# Shaping a nanobody against the toxin HicA

Target, HicA: MPKLPVVSAKQLIKILKDLEFVETRQKGSHKFFKHADGRVTSVPFHSGDLGKGLLRKILNQIKISPEELRKLIEK

Starting nanobody (VHH): EVQLVESGGGLVQPGGSLRLSCAASGFTGKKNAMGWFRQAPGQEREFVAWIPQKISFEYYSDSAKGRFTISRDNAKNTVYLQMNSLKPEDTGVYFCAKIEIIDGELEFEISWGQGTQVTVSS

Predicted complex (target, then binder):
Amino acid sequence: MPKLPVVSAKQLIKILKDLEFVETRQKGSHKFFKHADGRVTSVPFHSGDLGKGLLRKILNQIKISPEELRKLIEK
Amino acid sequence: EVQLVESGGGLVQPGGSLRLSCAASGFTGKKNAMGWFRQAPGQEREFVAWIPQKISFEYYSDSAKGRFTISRDNAKNTVYLQMNSLKPEDTGVYFCAKIEIIDGELEFEISWGQGTQVTVSS
Repeated sequence: MPKLPVVSAKQLIKILKDLEFVETRQKGSHKFFKHADGRVTSVPFHSGDLGKGLLRKILNQIKISPEELRKLIEK
Repeated sequence: EVQLVESGGGLVQPGGSLRLSCAASGFTGKKNAMGWFRQAPGQEREFVAWIPQKISFEYYSDSAKGRFTISRDNAKNTVYLQMNSLKPEDTGVYFCAKIEIIDGELEFEISWGQGTQVTVSS
């Protein structure tokens, strides 16, 4: 299993915007994002690092591998 | 008015290669991301590859990773898809797509080309 980087919600939200996801709404503690190609995801709106299980779910929804995420963070 | 013209499709044997081109004109927006989608007969249009406008990062569907490469020539307003190691399941019509994100509106518009046929058959 590829190693999953540690990221915060803020970092992931910036990455989503860099990948042309648009925030569509916020509901409770989550921000919702949509891409023109139909991909959707939601991100918890808090200051800490994302749990690995949740991060894996989000990456699967946006079709980004852990390796690709690592490259986006290092930018 | 945005116009997207695809070319480079054709008939190729399994294991072969094709290079698709998408020439774009009439762009009025400042944020322009482009990509490729494909549609096999009787199937929904599916994502293949994307090249963001804001960052230097290309990404691909699981089926495209390792075999396809998206690139852009900004001087020619052209996006390319280099397809290697083609398989029969890659057969379909390949569409170029362009989005414009309207920052203050939380909206996007998508423009499609007419498509170019790719057939992988022995």

The site on HicA combines helical residues (D18, L19, E68, L72), strand residues (V22, K34, H35, R39) and loop residues (E20, A36, D37, K63, I64), so charges lie among hydrophobic patches. The nanobody meets it with all three CDR loops and part of its framework.

All structures and binding changes here are computational predictions, unconfirmed by measurement. Numbering runs sequentially along each chain, without an antibody scheme, and residues belong to the nanobody unless assigned to the target, HicA. Each design is made from, and compared with, the parent sequence, meaning the best so far.

## 1. F57D

F57D is likely a setback. In CDR2, F57 rests against target L19, I64, E68 and L72, whereas the aspartate variant cannot be placed reliably. Aspartate probably gives up hydrophobic contact while bringing a negative charge near target E68.

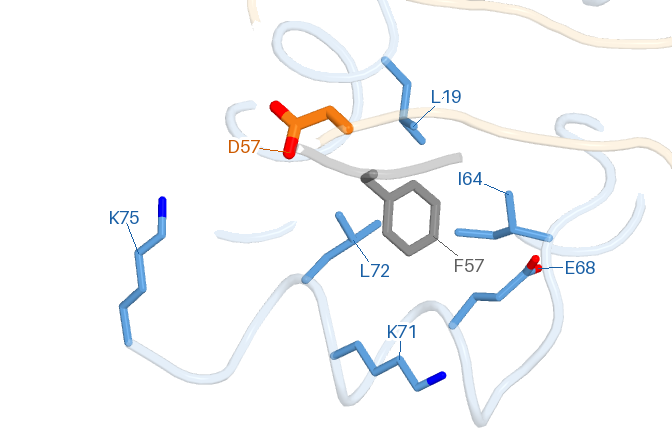
F57D, with the old side chain gray, the new one orange, and target residues including L19, I64, E68 and L72 blue. These views use one predicted model apiece and draw its polar contacts as dashes; the text follows the consensus of the predictions, so the two can differ.

## 2. F57G

For F57G, the prediction is that binding worsens. No dependable complex emerges. Glycine adds no charge, which suggests that losing the ring on target L19, I64 and L72, with nothing to replace it, is costly in itself.

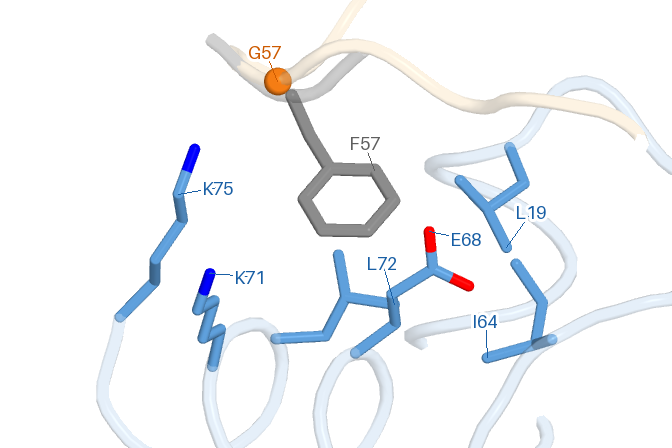
F57G laid onto the parent's pose, beside target L19, I64, E68 and L72.

## 3. I101L

Taken on its own, I101L appears binding-neutral in the model. I101 in CDR3 lies against target E20 and V22, while leucine only grazes V22. Elsewhere, K54 gains a backbone hydrogen bond to target E20 and E107 a salt bridge with target K34, perhaps compensating. The parent sequence keeps isoleucine.

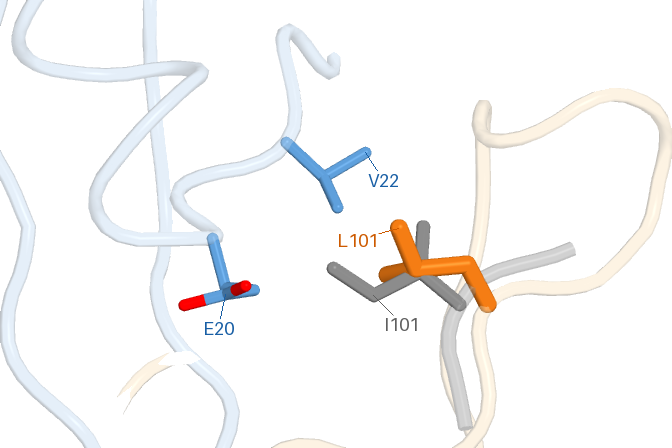
I101L beside target E20 and V22.

## 4. P52K/S56E/F108L

Once P52K/S56E/F108L is made, the predicted interaction is undermined. In CDR2, P52 skims target D18, L19 and E20, and S56 skims target K75. F108 in CDR3 covers target V22, K34, H35 and A36. Leucine may cover less and lysine may crowd position 52, but the variant's placement is uncertain and the effects cannot be separated.

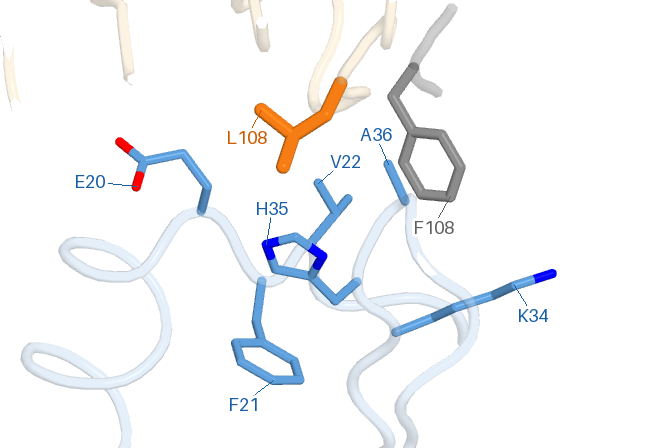
F108L with target V22, K34, H35 and A36.

## 5. W50H/F57V/E58R

W50H/F57V/E58R is likely a step backward. In CDR2, W50 hydrogen-bonds to target E20 and leans on target H35, while E58 has no lasting contact. The new complex is poorly defined. Shrinking both W50 and F57 plausibly removes too much packing surface.

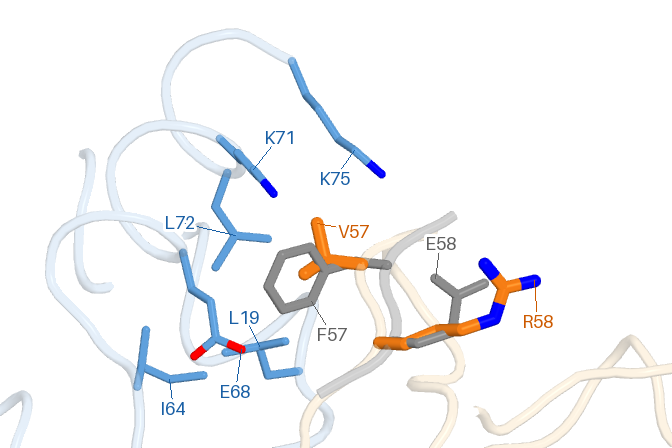
F57V and E58R laid onto the parent's pose, with target L19, I64, E68 and L72.

## 6. E58K/L106N/I110W

With E58K/L106N/I110W, computed binding worsens. In CDR3, L106 brushes target V22 and E23, and I110 sits on target A36. Asparagine adds polarity and tryptophan adds bulk, but without a trustworthy pose the contacts do not identify the cause.

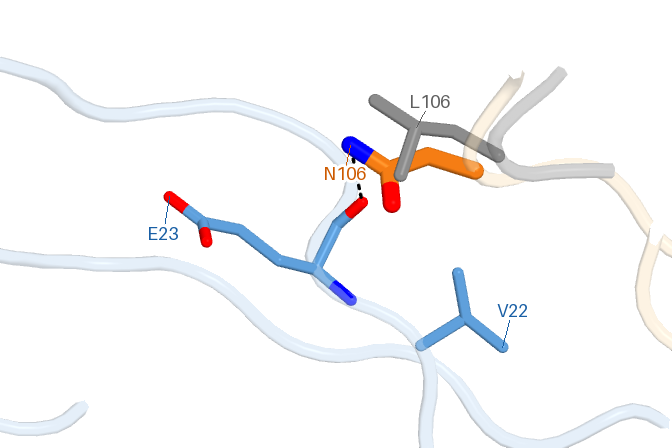
L106N near target V22 and E23.

## 7. Q53A/I55G/F108M

Taken together, Q53A/I55G/F108M is predicted to disfavor binding. In the parent's CDR2, Q53 makes a backbone hydrogen bond to target E20, and I55 touches target D18. The variant has no reliable placement. Glycine removes the side chain at 55 and may loosen the loop, though the changes at 53 and 108 could also contribute.

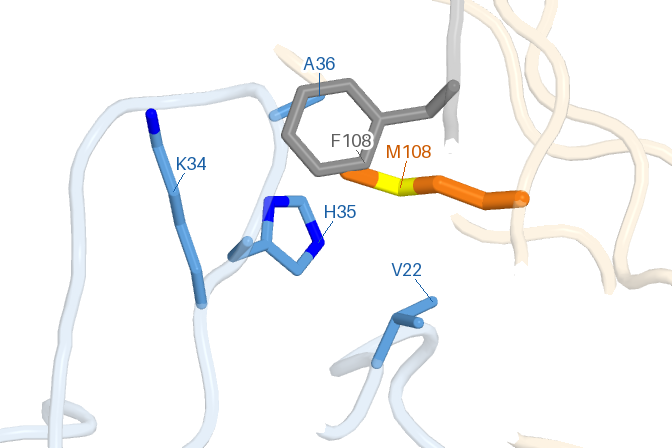
F108M beside target V22, K34, H35 and A36.

## 8. A33G

Once A33G is made, the modelled interaction is strengthened. A33 in CDR1 presses on target E20, whereas G33 forms a backbone hydrogen bond to it. Removing the methyl group probably lets the glutamate approach the main chain. W50 also gains contact with target A36 as I99 loses it, and Y59 reaches target D37. A33G is carried forward.

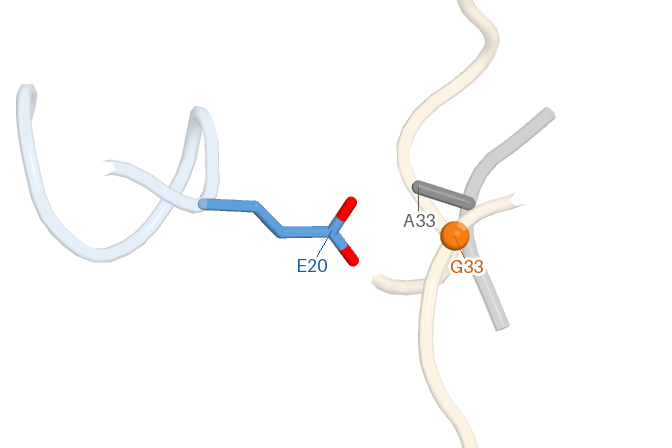
A33G beside target E20.

## 9. P52R

P52R is likely a large setback. P52 now rests on target E20, and the arginine variant finds no convincing pose. Although arginine complements glutamate in charge, this spot may have little room, and proline's rigidity may help shape CDR2.

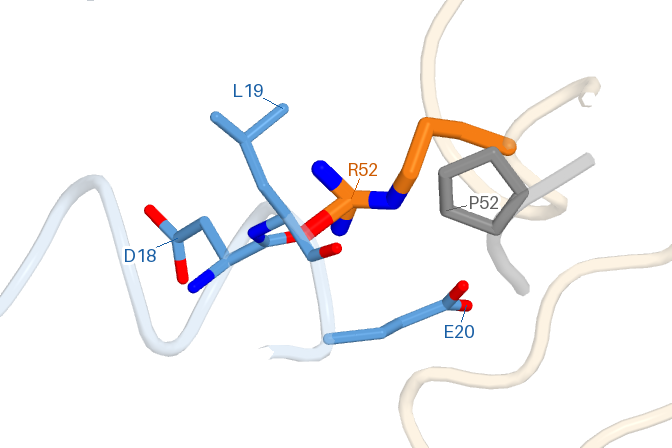
P52R near target D18, L19 and E20.

## 10. P52I/F57L/E105L

The predicted consequence of P52I/F57L/E105L is weaker binding. I52 touches target L19 as well as E20, but L57 keeps only a faint touch on target L19, giving up I64, E68 and L72. In CDR3, L105 loses glutamate's marginal contact with target V22 and E23. Y59 and I99 gain contacts, while W50 leaves target H35 and A36 and framework F47 leaves target D37. The lost packing seems to outweigh the gains.

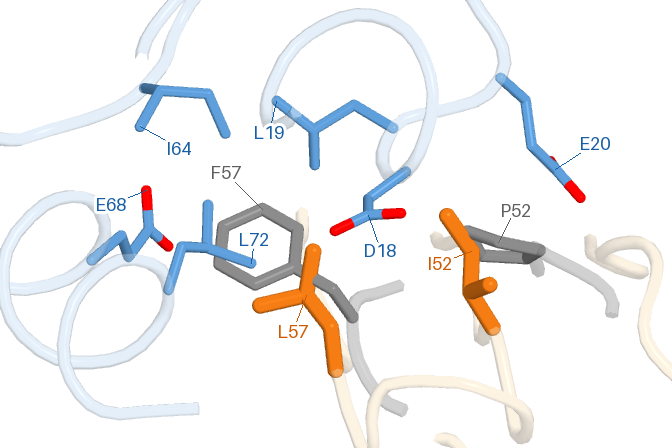
F57L and P52I with target L19, E20, I64, E68 and L72.

## 11. G33K/Q53N

As a pair, G33K/Q53N is predicted to disfavor binding strongly. Both parent residues make backbone hydrogen bonds to target E20, and the variant's arrangement is unresolved. Lysine plausibly fills the space that glycine opens, despite its attractive charge, although Q53N may share the responsibility.

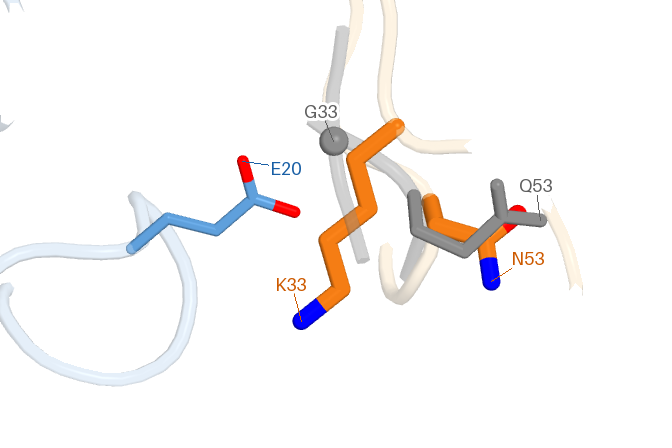
G33K and Q53N around target E20.

## 12. F108R

Once F108R is made, the computed interaction is undermined. Phenylalanine spans target V22, K34, H35 and A36, but arginine retains only V22, even as I99 regains target A36. A charged tip probably suits this patch poorly, especially near the positive target K34.

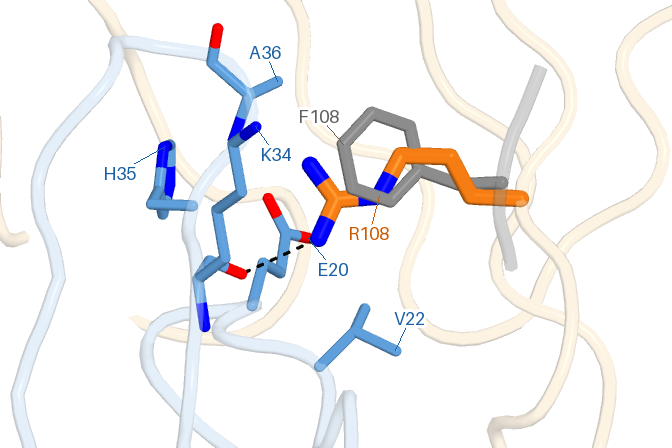
F108R with target V22, K34, H35 and A36.

## 13. P52Y

P52Y is likely a setback. Tyrosine keeps proline's contact with target E20, adds target L19 and hydrogen-bonds to target R39, while I99 gains target E20. However, W50 loses target A36 and L106 loses target T24. The ring may make its contacts at the expense of the surrounding fit.

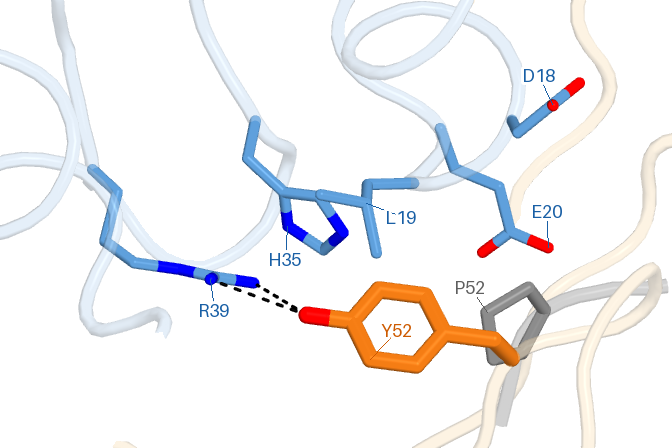
P52Y among target L19, E20, H35 and R39.

## 14. E107I/I110Y

For E107I/I110Y, predicted binding worsens. I110 now only grazes target A36, whereas Y110 lies against it and hydrogen-bonds to its backbone. I99 also regains that residue. Position 107 loses its light touch on target V22, and I101 leaves target E20. These contacts do not clearly explain the decline.

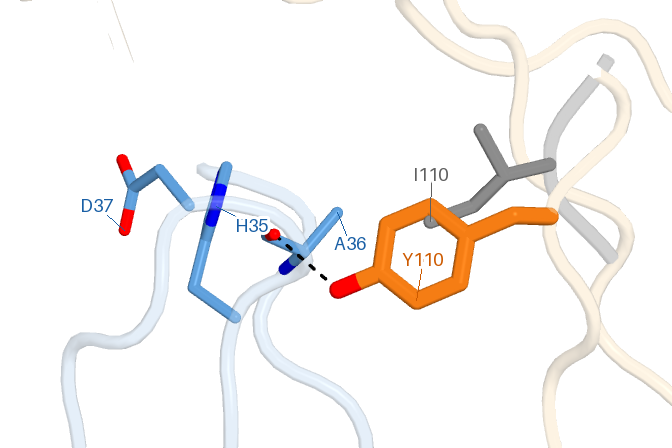
I110Y beside target H35, A36 and D37.

## 15. W50H/Y59E

Taken together, W50H/Y59E appears to disfavor binding in the model. W50 hydrogen-bonds to target E20 and covers target H35 and A36, while Y59 in CDR2 lies along target D37, R39 and K63. The variant cannot be positioned with confidence. Histidine may lack tryptophan's reach, and glutamate replaces an aromatic surface with a negative charge near target D37.

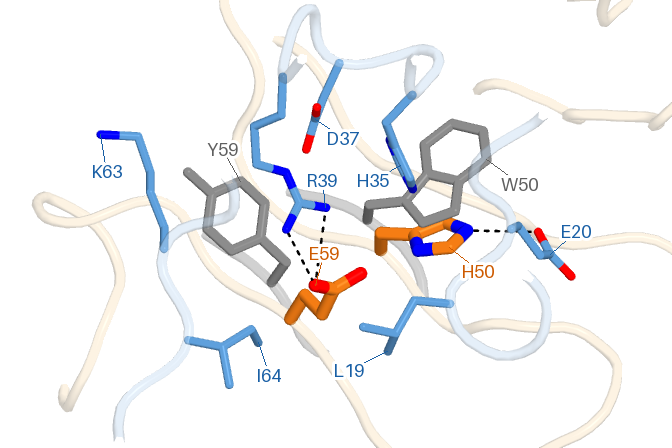
W50H and Y59E with target E20, H35, D37, R39 and K63.

## 16. F57R/F108M

Once F57R/F108M is made, the predicted interaction is strengthened. R57 trades the ring's packing for a salt bridge with target E68 and a hydrogen bond to the backbone of target K63. M108 keeps only target V22. The pose shifts: I55 moves from target D18 to L72, K54 takes up target D18, and Y59 leaves target D37 and hydrogen-bonds to the target K63 backbone. W50 loses target A36.

Arginine's length and charge plausibly replace the ring's contribution in a way that aspartate, glycine, valine and leucine cannot. Neither substitution is tested alone, however, and both are carried forward.

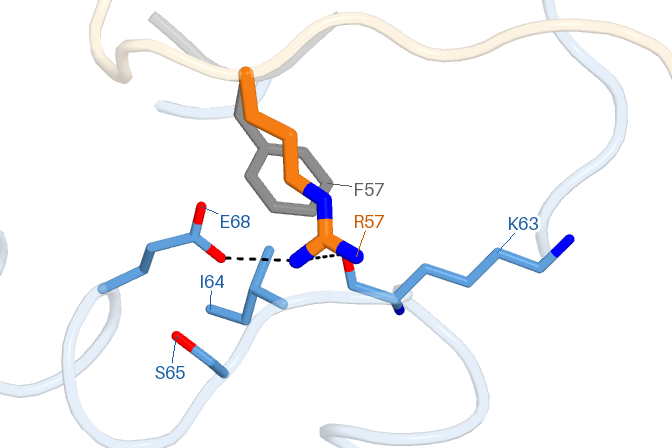
F57R, with the old binder laid onto the new pose, beside target K63, I64, S65 and E68.

## 17. Q53A/E58K/D103E

Q53A/E58K/D103E is likely an improvement. A53 preserves the backbone hydrogen bond to target E20, which evidently needs no glutamine side chain, and W50 gains packing against that glutamate. Positions 58 and 103 (CDR3) have no lasting target contact before or after, so the source of the gain is unclear. All three join the parent sequence. Q53A and E58K also occur in earlier, poorer designs, showing that a group's outcome is no verdict on each member.

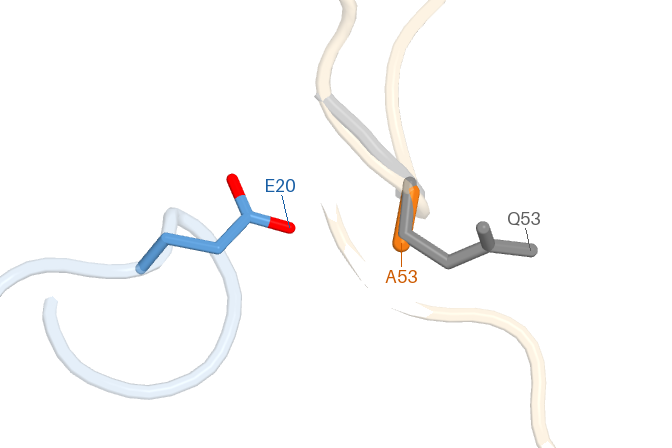
Q53A beside target E20.

## 18. G29V

With G29V, computed binding improves. Neither residue at this CDR1 position steadily touches HicA, although M108 gains contact with target H35. Valine might restrict the loop's flexibility, but the contacts offer no direct explanation. G29V is retained.

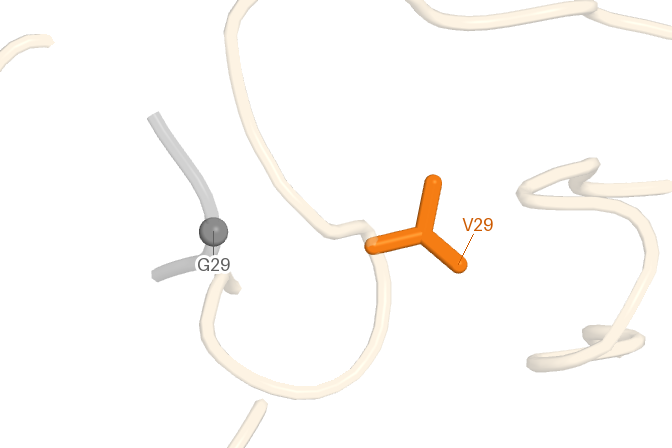
G29V, with the old binder laid onto the new pose and no target residue close enough to draw.

## 19. P52I

Taken on its own, P52I is predicted to disfavor binding strongly. Proline now only brushes target E20, while isoleucine presses on target L19, E20 and H35. W50 gains target A36 but loses its packing on target E20. The branched side chain, or the loss of proline's constraint, probably disturbs the arrangement around that glutamate. P52 stays.

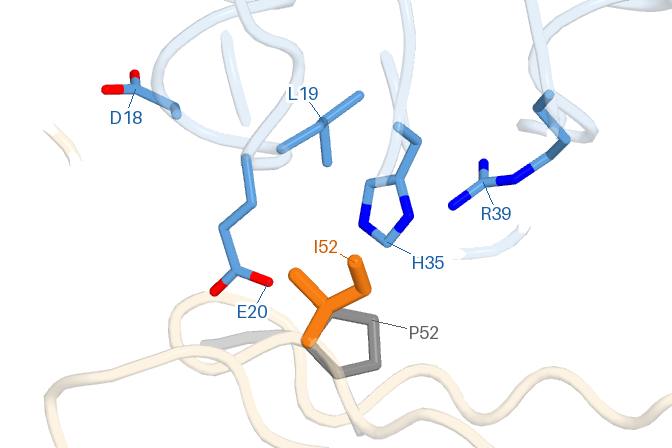
P52I among target L19, E20, H35 and R39.

## What HicA wants from a binder

The best design overall is: EVQLVESGGGLVQPGGSLRLSCAASGFTVKKNGMGWFRQAPGQEREFVAWIPAKISRKYYSDSAKGRFTISRDNAKNTVYLQMNSLKPEDTGVYFCAKIEIIEGELEMEISWGQGTQVTVSS

It carries G29V/A33G/Q53A/F57R/E58K/D103E/F108M and is predicted to bind far better than the start, with a confidently modelled interface.

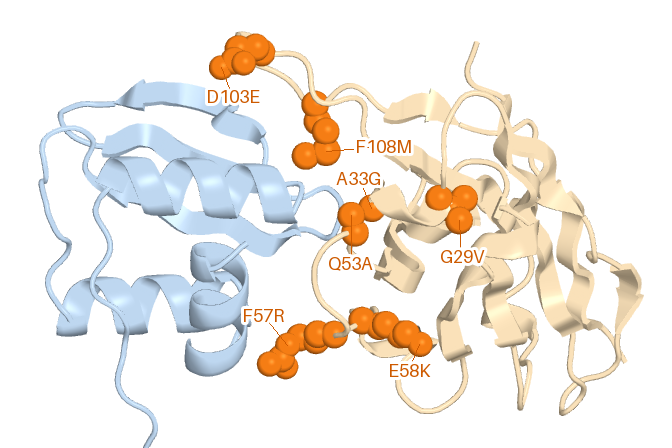
The final complex, with HicA pale blue, the nanobody pale orange and side chains that differ from the start as orange spheres.

The predictions favor a close fit around target E20, with backbone hydrogen bonds from G33 and A53 and a large aromatic donor, W50, that also engages target H35. They favor glycine at 33 and proline at 52. Every design replacing that proline fares worse, even when the new residue touches more of the target.

Along the target's helices, the preferred combination is a long positive side chain at 57 for target E68 and the K63 backbone, K54 paired with target D18, and hydrophobic I55 on target L19 and L72. Nearby, aromatic Y59 lies against target R39 and K63. Designs with short or acidic residues at 57 are disfavored.

Over target V22, K34, H35 and A36, the predictions favor a sizeable nonpolar residue at 108, methionine or phenylalanine, and argue against arginine. I99 and framework F37 complete the packing on target A36, and F47 rests on target D37. Across the site, the models discourage adding bulk or an opposite charge where there seems to be no room for it.